Binding a strand surface of Peptidase E

A phenylalanine lay exposed on a strand of Peptidase E from Bacteroidota, with lysines close by on one side and a stretch of leucine, valine and isoleucine side chains on another. This surface was the target for a 63-residue minibinder that approached it with two helices. All structures and outcomes here were computed, so each change in binding is a prediction with no measurement behind it.

Target sequence: MIKALFFSLWFIFHPVHVTLTSIDYIADSNSLNVFVKMYFDDFLLDMNMLMNDTSGKDISTEDQKSRDIIENYLNSKLLLRVNKKLITGKLNDFVIVDNEVKLNFGYSEVRKPEIISVKNLIMTELYPDQSNLIIIKINEFEEGIKLTSDNTEQILKIK

Starting binder: MKRIRRLARKLVRLDFEDDSPASPESYERFAQSVADALAELYGVDGTEELREFVRELIEEEYA

A model of the two together, with the target as the first chain:
Amino acid sequence: MIKALFFSLWFIFHPVHVTLTSIDYIADSNSLNVFVKMYFDDFLLDMNMLMNDTSGKDISTEDQKSRDIIENYLNSKLLLRVNKKLITGKLNDFVIVDNEVKLNFGYSEVRKPEIISVKNLIMTELYPDQSNLIIIKINEFEEGIKLTSDNTEQILKIK
Amino acid sequence: MKRIRRLARKLVRLDFEDDSPASPESYERFAQSVADALAELYGVDGTEELREFVRELIEEEYA
């Protein structure tokens, strides 16, 4: 009885601040394919904070301005260095369903990674408890890492 | 499938280390997100099996 009541109260007061990112190196095309999944309302808050705009501008899949905003947002928040070179990505597509946004982001002309630096600032200014989980697949190398508001960057040596 | 399951377990354990308990809806959304990311990464069709596996991992950590 007491456990059930405590558990119910815990539900009400603990929102989850987590994003998922996958980074995939495509050797045949010398490219990285990056997938990001996050809650849409959190994305809007973080995006508006980055743009210093509190009006809550809407985002639509059919609007080129929306695509440009998302592309600039991700290039500002997810900073990838491959072999010590900062790379810039382009938005391939995005889908918004309910309160979820899924982004497909591409990086071209990427030499085989021997060292990759991942810095993830998504929602780290918005939430002190933000967890940015990242899956990295580069040929035989497969790793999962967690970046947080207190530890935003990790460098991985690829075998 | 062994490598996919190993990564799923690592991600669940990484999230669990935060001492951030979550609602049942949060667990379901987390499992869906992990399954979607792994399916995208490995080109696996059908995320339901992966989602179920991640859900079981979450339940084990909270057992």
């Amino acid at each position: 009885m007491i456990k059930a009541l405590f558990f119910s109260l815990w539900f009400i007061f603990h929102p989850v601040h987590v994003t998922l990112t996958s980074i995939d190196y495509i050797a045949d095309s010398n490219s990285l394919n990056v997938f990001v999944k996050m809650y849409f309302d959190d994305f809007l808050l973080d995006m508006n904070m980055l743009m210093n705009d509190t009006s809550g501008k809407d985002i639509s899949t059919e609007d080129q301005k929306s695509r440009d905003i998302i592309e600039n947002y991700l290039n500002s928040k997810l900073l990838l260095r491959v072999n010590k070179k900062l790379i810039t990505g382009k938005l391939n597509d995005f889908v918004i369903v309910d309160n979820e946004v899924k982004l497909n982001f591409g990086y071209s002309e990427v030499r085989k990674p021997e060292i990759i630096s991942v810095k993830n600032l998504i929602m780290t200014e918005l939430y002190p408890d933000q967890s940015n989980l990242i899956i990295i697949k580069i040929n035989e190398f497969e790793e999962g890492i967690k970046l947080t508001s207190d530890n935003t960057e990790q460098i991985l040596k690829i075998k | 499938m062994k490598r996919i399951r190993r990564l799923a377990r690592k991600l669940v354990r990484l999230d669990f280390e935060d001492d951030s308990p979550a609602s049942p809806e949060s667990y379901e959304r987390f499992a869906q997100s992990v399954a979607d990311a792994l399916a995208e990464l490995y080109g696996v069709d059908g995320t339901e099996e992966l989602r179920e596996f991640v859900r079981e991992l979450i339940e084990e950590e909270y057992a």

The phenylalanine was the target's F35. The binder's second helix lay across it and the neighboring L20 and K37, while the first helix followed the target strand from E142 to K146. Mutations always refer to the binder. Each mutant was built on and compared with the reference, the best design up to that point, initially the starting binder.

L7Y+F30I was predicted to be very harmful. In the reference, binder L7 had rested against target E142 and E143, and binder F30 against target V18 and L133. The mutant could not be placed reliably on the target, leaving the two mutations' roles unresolved.

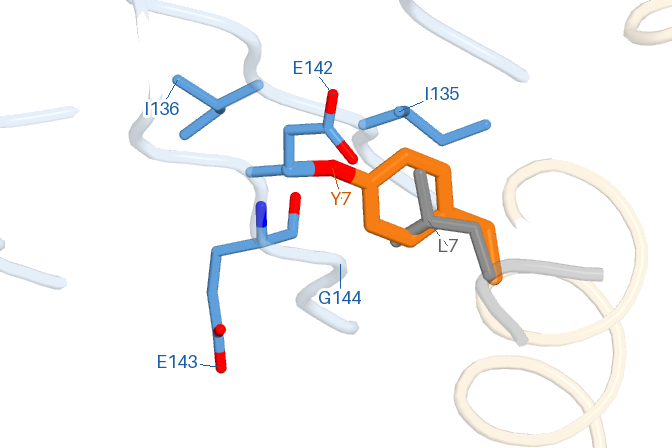
L7Y near target I135, E142 and E143, with the old side chain gray, the new one orange and target residues blue. The close-ups each come from a single predicted structure, whose polar contacts are dashed; a bond that most other predictions lack is treated as absent in the text.

With L7F+K10W, the modelled interface deteriorated. Binder K10 had formed a salt bridge with target E143 and a hydrogen bond to the backbone of G144. Tryptophan cannot supply that charge, and both replacements added bulk, but without a dependable model of the complex these remained possible causes only.

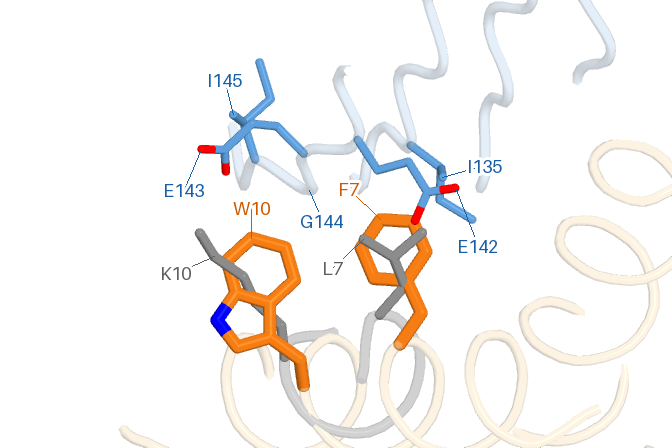
L7F+K10W beside target I135 and E142 through I145.

E40F was predicted to bind more tightly. The glutamate, on the second helix, had touched only target F35, whereas the phenylalanine lay against S22, N33, V34 and F35. Binder A37 also gained a backbone hydrogen bond to target S22. A broad nonpolar ring probably covered this patch better than a carboxylate, which is costly to remove from water. The mutant became the reference.

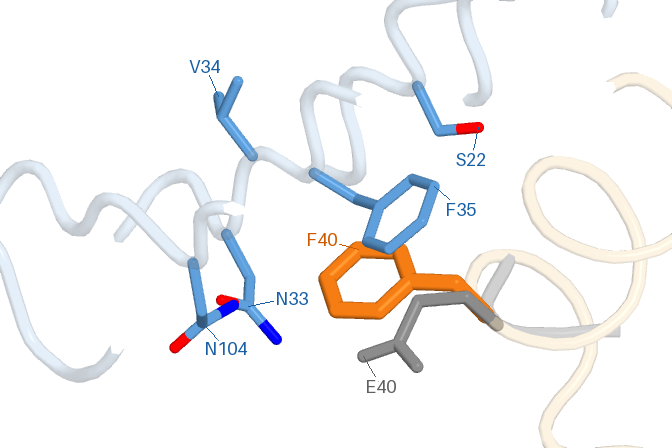
E40F among target S22, N33, V34 and F35.

R3Y+L7I was predicted to destabilize the complex severely. Binder R3 had paired with target E142, and L7 had met I135, E142 and E143. No trustworthy pose emerged. The lost charge or isoleucine's branching near the backbone could have been responsible.

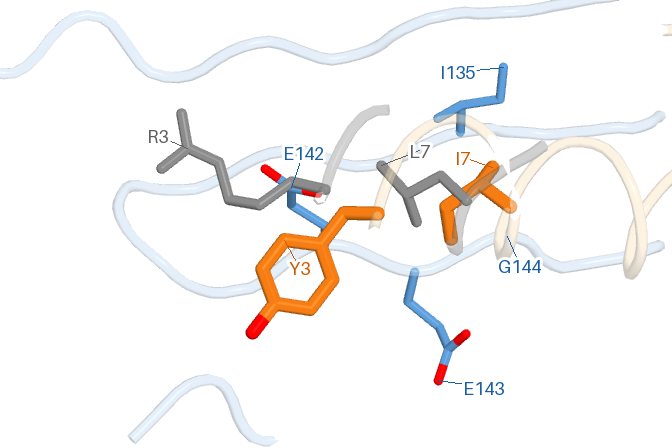
R3Y+L7I near target I135, E142 and E143.

The modelled interface improved with L7M+S26T. Methionine kept the leucine's partners, target I135, E142 and E143, and threonine settled against target V16, which serine had only grazed. Binder R3 lost its packing against E142 but kept the salt bridge. A flexible chain at 7 and an extra methyl group at 26 may each have refined the fit. Both were carried forward.

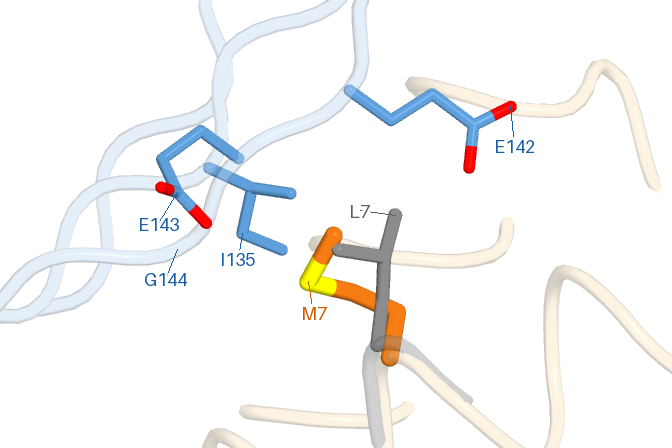
L7M against target I135, E142 and E143.

D18Y+D36L was predicted to bind far more weakly. Binder D18 gave up its salt bridge with target K146, the tyrosine touching D129 instead. Leucine at 36 packed against target F35 and K102 but could not replace the aspartate's salt bridges with K37 and K102. Losing these charge pairs apparently outweighed any relief from repulsion by nearby target E100.

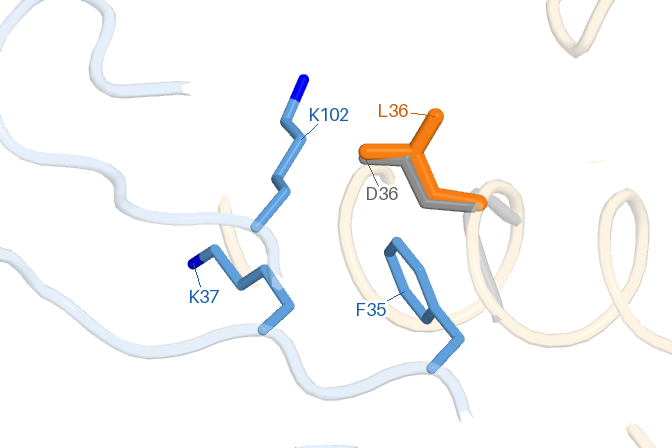
D36L beside target F35, K37 and K102.

R3Y+M7S was predicted to be harmful. Tyrosine found no lasting partner in place of arginine's salt bridge with target E142. Serine hydrogen-bonded to E142 but lost methionine's packing, including that against I135. Among other shifts, binder K10 lost its salt bridge with target E143. The new contacts seemed too little compensation.

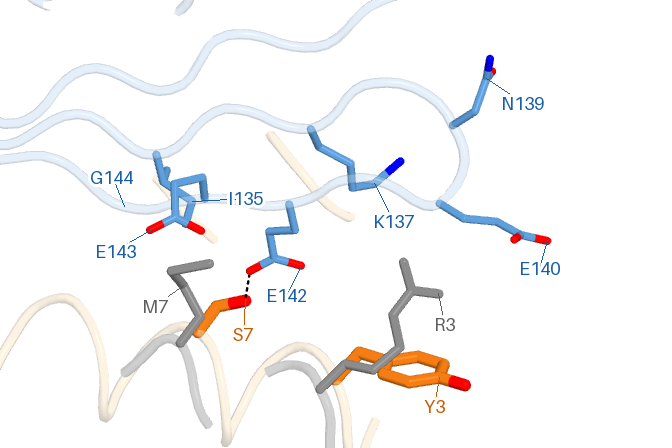
R3Y+M7S near target I135, E140, E142 and E143.

For M7L+V34F, the modelled interface deteriorated sharply, and no reliable pose was found. Leucine had already been accommodated at 7 in earlier references, which cast suspicion on V34F. Binder V34 had only brushed target L20, but there may have been no room for a ring in its place.

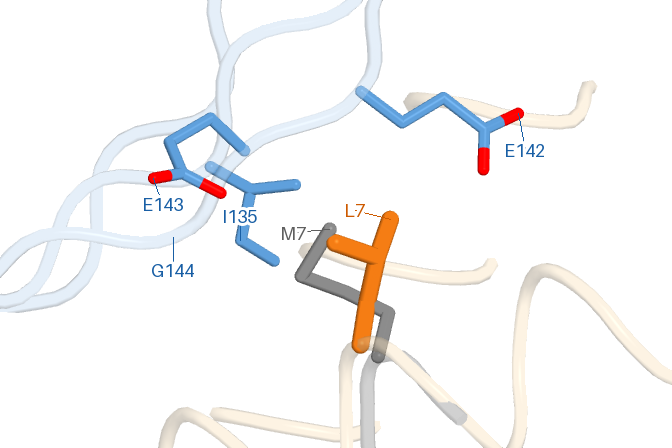
M7L near target I135, E142 and E143.

A37S was predicted to weaken binding. Binder A37 had nestled against target L20 and F35. Serine kept the backbone hydrogen bond to target S22 but lost both packing contacts, suggesting that a hydroxyl group was poorly suited to this nonpolar spot.

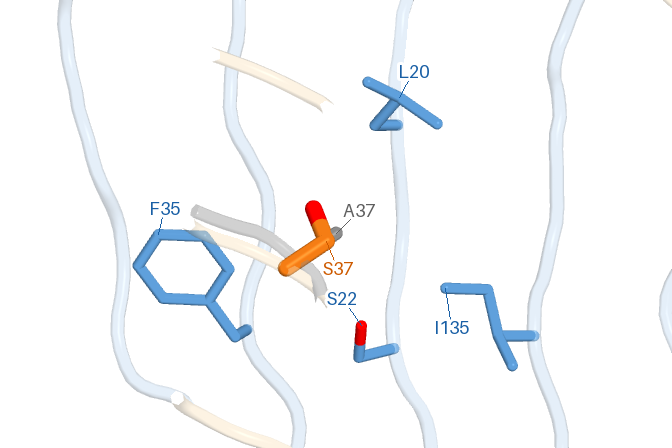
A37S among target L20, S22, F35 and I135.

L11Y+D18W was predicted to destabilize the complex greatly. Binder L11 had touched target I135, and tyrosine added L20, L133 and a hydrogen bond to the backbone of T21. Tryptophan at 18, however, exchanged the salt bridge with target K146 for contact with V16, and binder M7 and K10 each lost some packing. The lost charge pair or displacement by the larger rings could explain the result.

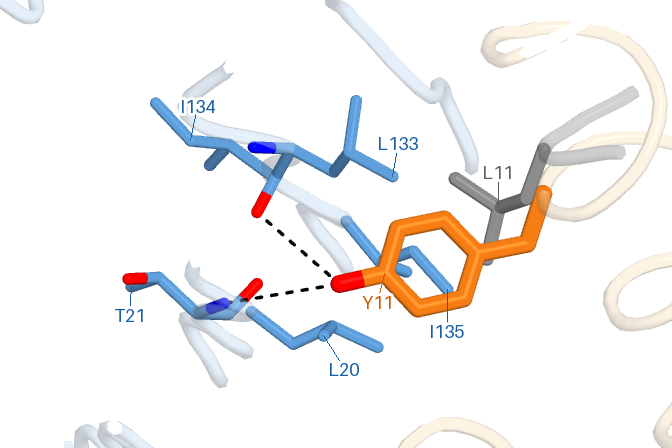
L11Y near target L20, T21, L133 and I135.

D15W+D19H was predicted to be helpful. Binder D15 had made only glancing contact with target V18, L133 and K146, whereas tryptophan packed against V16 and V18. Binder E17 also gained a salt bridge with target K146. Position 19 had no persistent contact before or after, so covering the two valines was the likelier benefit, although it was not tested alone. This mutant became the reference.

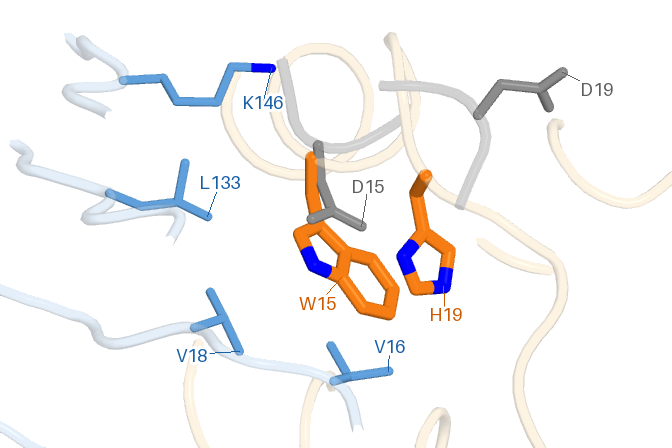
D15W+D19H with target V16, V18, L133 and K146.

Much weaker binding was predicted for E17Q+D36N. The amides were close in size to the acids they replaced, yet the salt bridges from binder 17 to target K146 and from binder 36 to target K37 and K102 disappeared. Binder A37 and F40 also lost contact with target S22. This suggested that charge mattered at one or both positions.

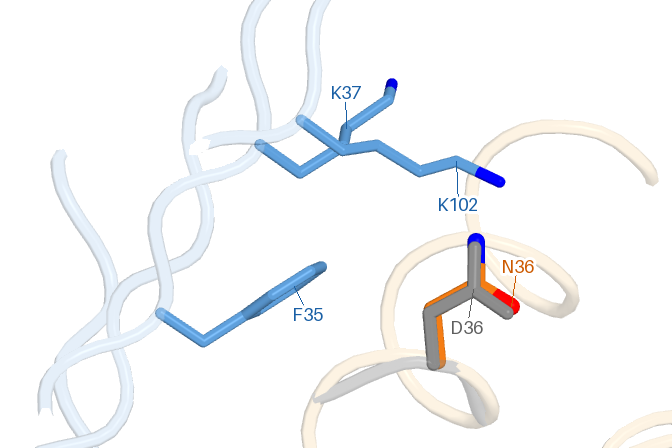
D36N beside target F35, K37 and K102.

R3E+A37R was predicted to be harmless, with essentially no net change. Glutamate at 3 lost the salt bridge with target E142. Arginine at 37 lost the backbone hydrogen bond to target S22 but packed against L20, S22 and F35, presumably using its hydrocarbon stem, which serine lacked. Other contacts shifted both ways, so gains and losses may have cancelled. The reference was retained.

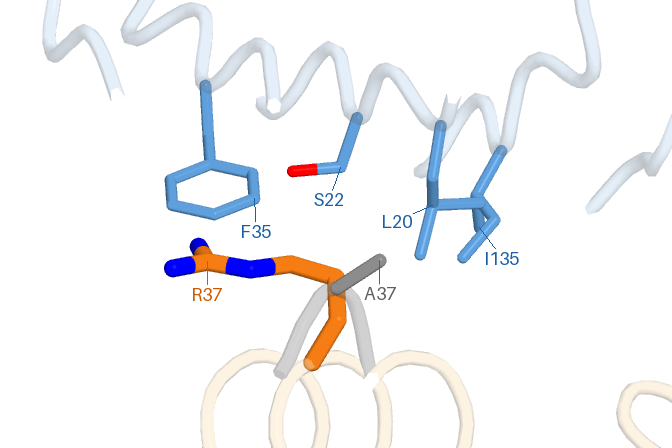
A37R among target L20, S22, F35 and I135.

H19N+Q32L made the modelled interface deteriorate. Asparagine at 19 skimmed target S131, where histidine had had no stable partner. Leucine at 32 grazed target K37, as glutamine had, and also E100. These faint contacts did not explain the decline.

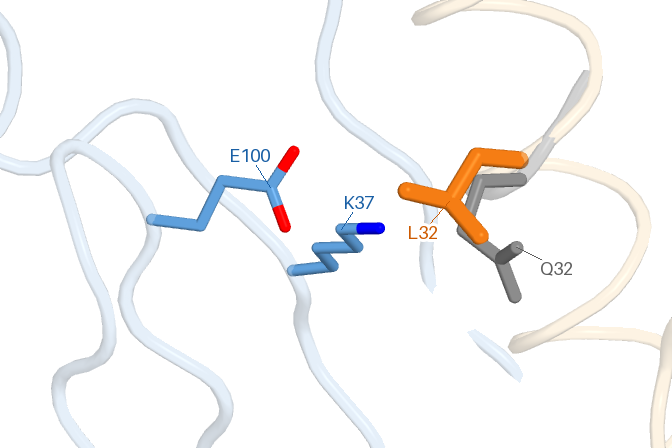
Q32L near target K37 and E100.

L11Y+F30M was predicted to be strongly harmful. Tyrosine again reached beyond target I135 to L20 and L133. Methionine hardly reached V18, whereas binder F30 had packed against both V18 and L133. Despite gains along the first helix, binder A37 lost target L20 and binder L38 lost target I135. The tyrosine may have crowded the second helix, or the missing phenyl ring may have loosened it.

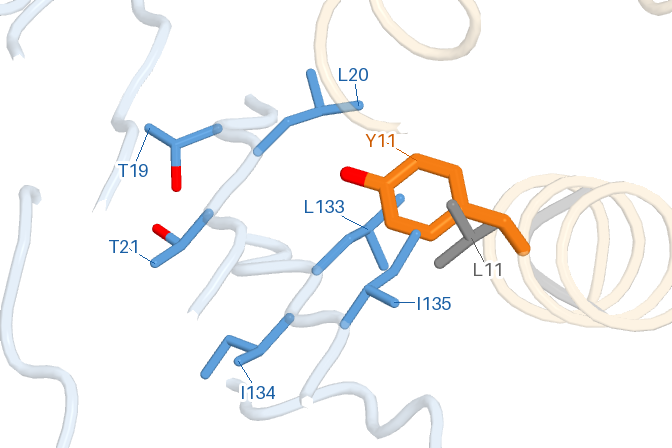
L11Y with target L20, T21, L133 and I135.

L14S was predicted to destabilize the complex. Serine preserved the backbone hydrogen bond and packing with target K146 but no longer reached I145. That nonpolar contact was probably the leucine's main advantage.

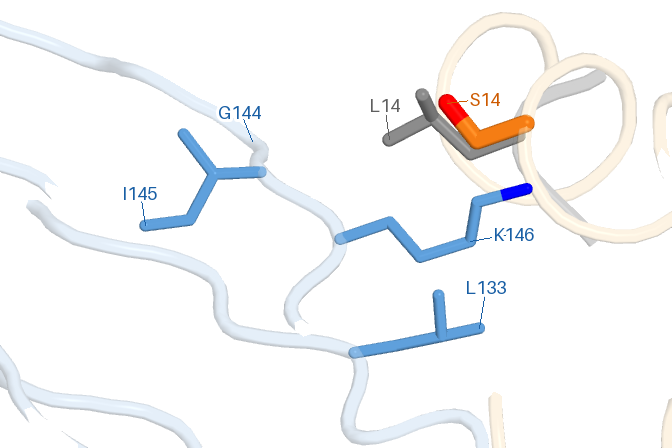
L14S beside target G144, I145 and K146.

The best design overall was therefore the reference carrying L7M+D15W+D19H+S26T+E40F. Its interface was modelled with confidence, and it was predicted to bind much more tightly than the starting binder.

Final binder: MKRIRRMARKLVRLWFEDHSPASPETYERFAQSVADALAFLYGVDGTEELREFVRELIEEEYA

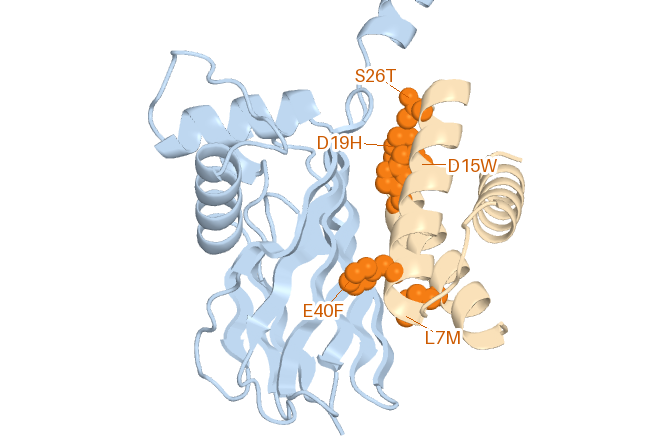
The final complex, with the target pale blue, the binder pale orange and side chains that differ from the start as orange spheres.

The predictions favored nonpolar cover across the target's strands. Single mutations gave the clearest evidence: phenylalanine at binder 40 beside target F35, alanine over serine at 37 against target L20 and F35, and leucine over serine at 14 against target I145. Paired mutations supported tryptophan at binder 15 and threonine at 26 near target V16, and methionine at 7 by target I135. They also argued for keeping binder L11 against target I135 and binder F30 over target V18 and L133.

Around this patch, the predictions favored complementary charges: acids at binder 17 and 18 for target K146, aspartate at 36 for target K37 and K102, and, more tentatively, lysine at 10 for target E143. The salt bridge from binder R3 to target E142 was dispensable in one combination. The changes to avoid were neutralizing those acids and putting serine at the nonpolar contacts. New rings at binder 3, 7, 10, 11, 18 and 34 also appeared only in mutants predicted to bind more weakly, though always alongside another mutation. Added bulk was favored where it covered nonpolar target surface while leaving neighboring packing and salt bridges intact.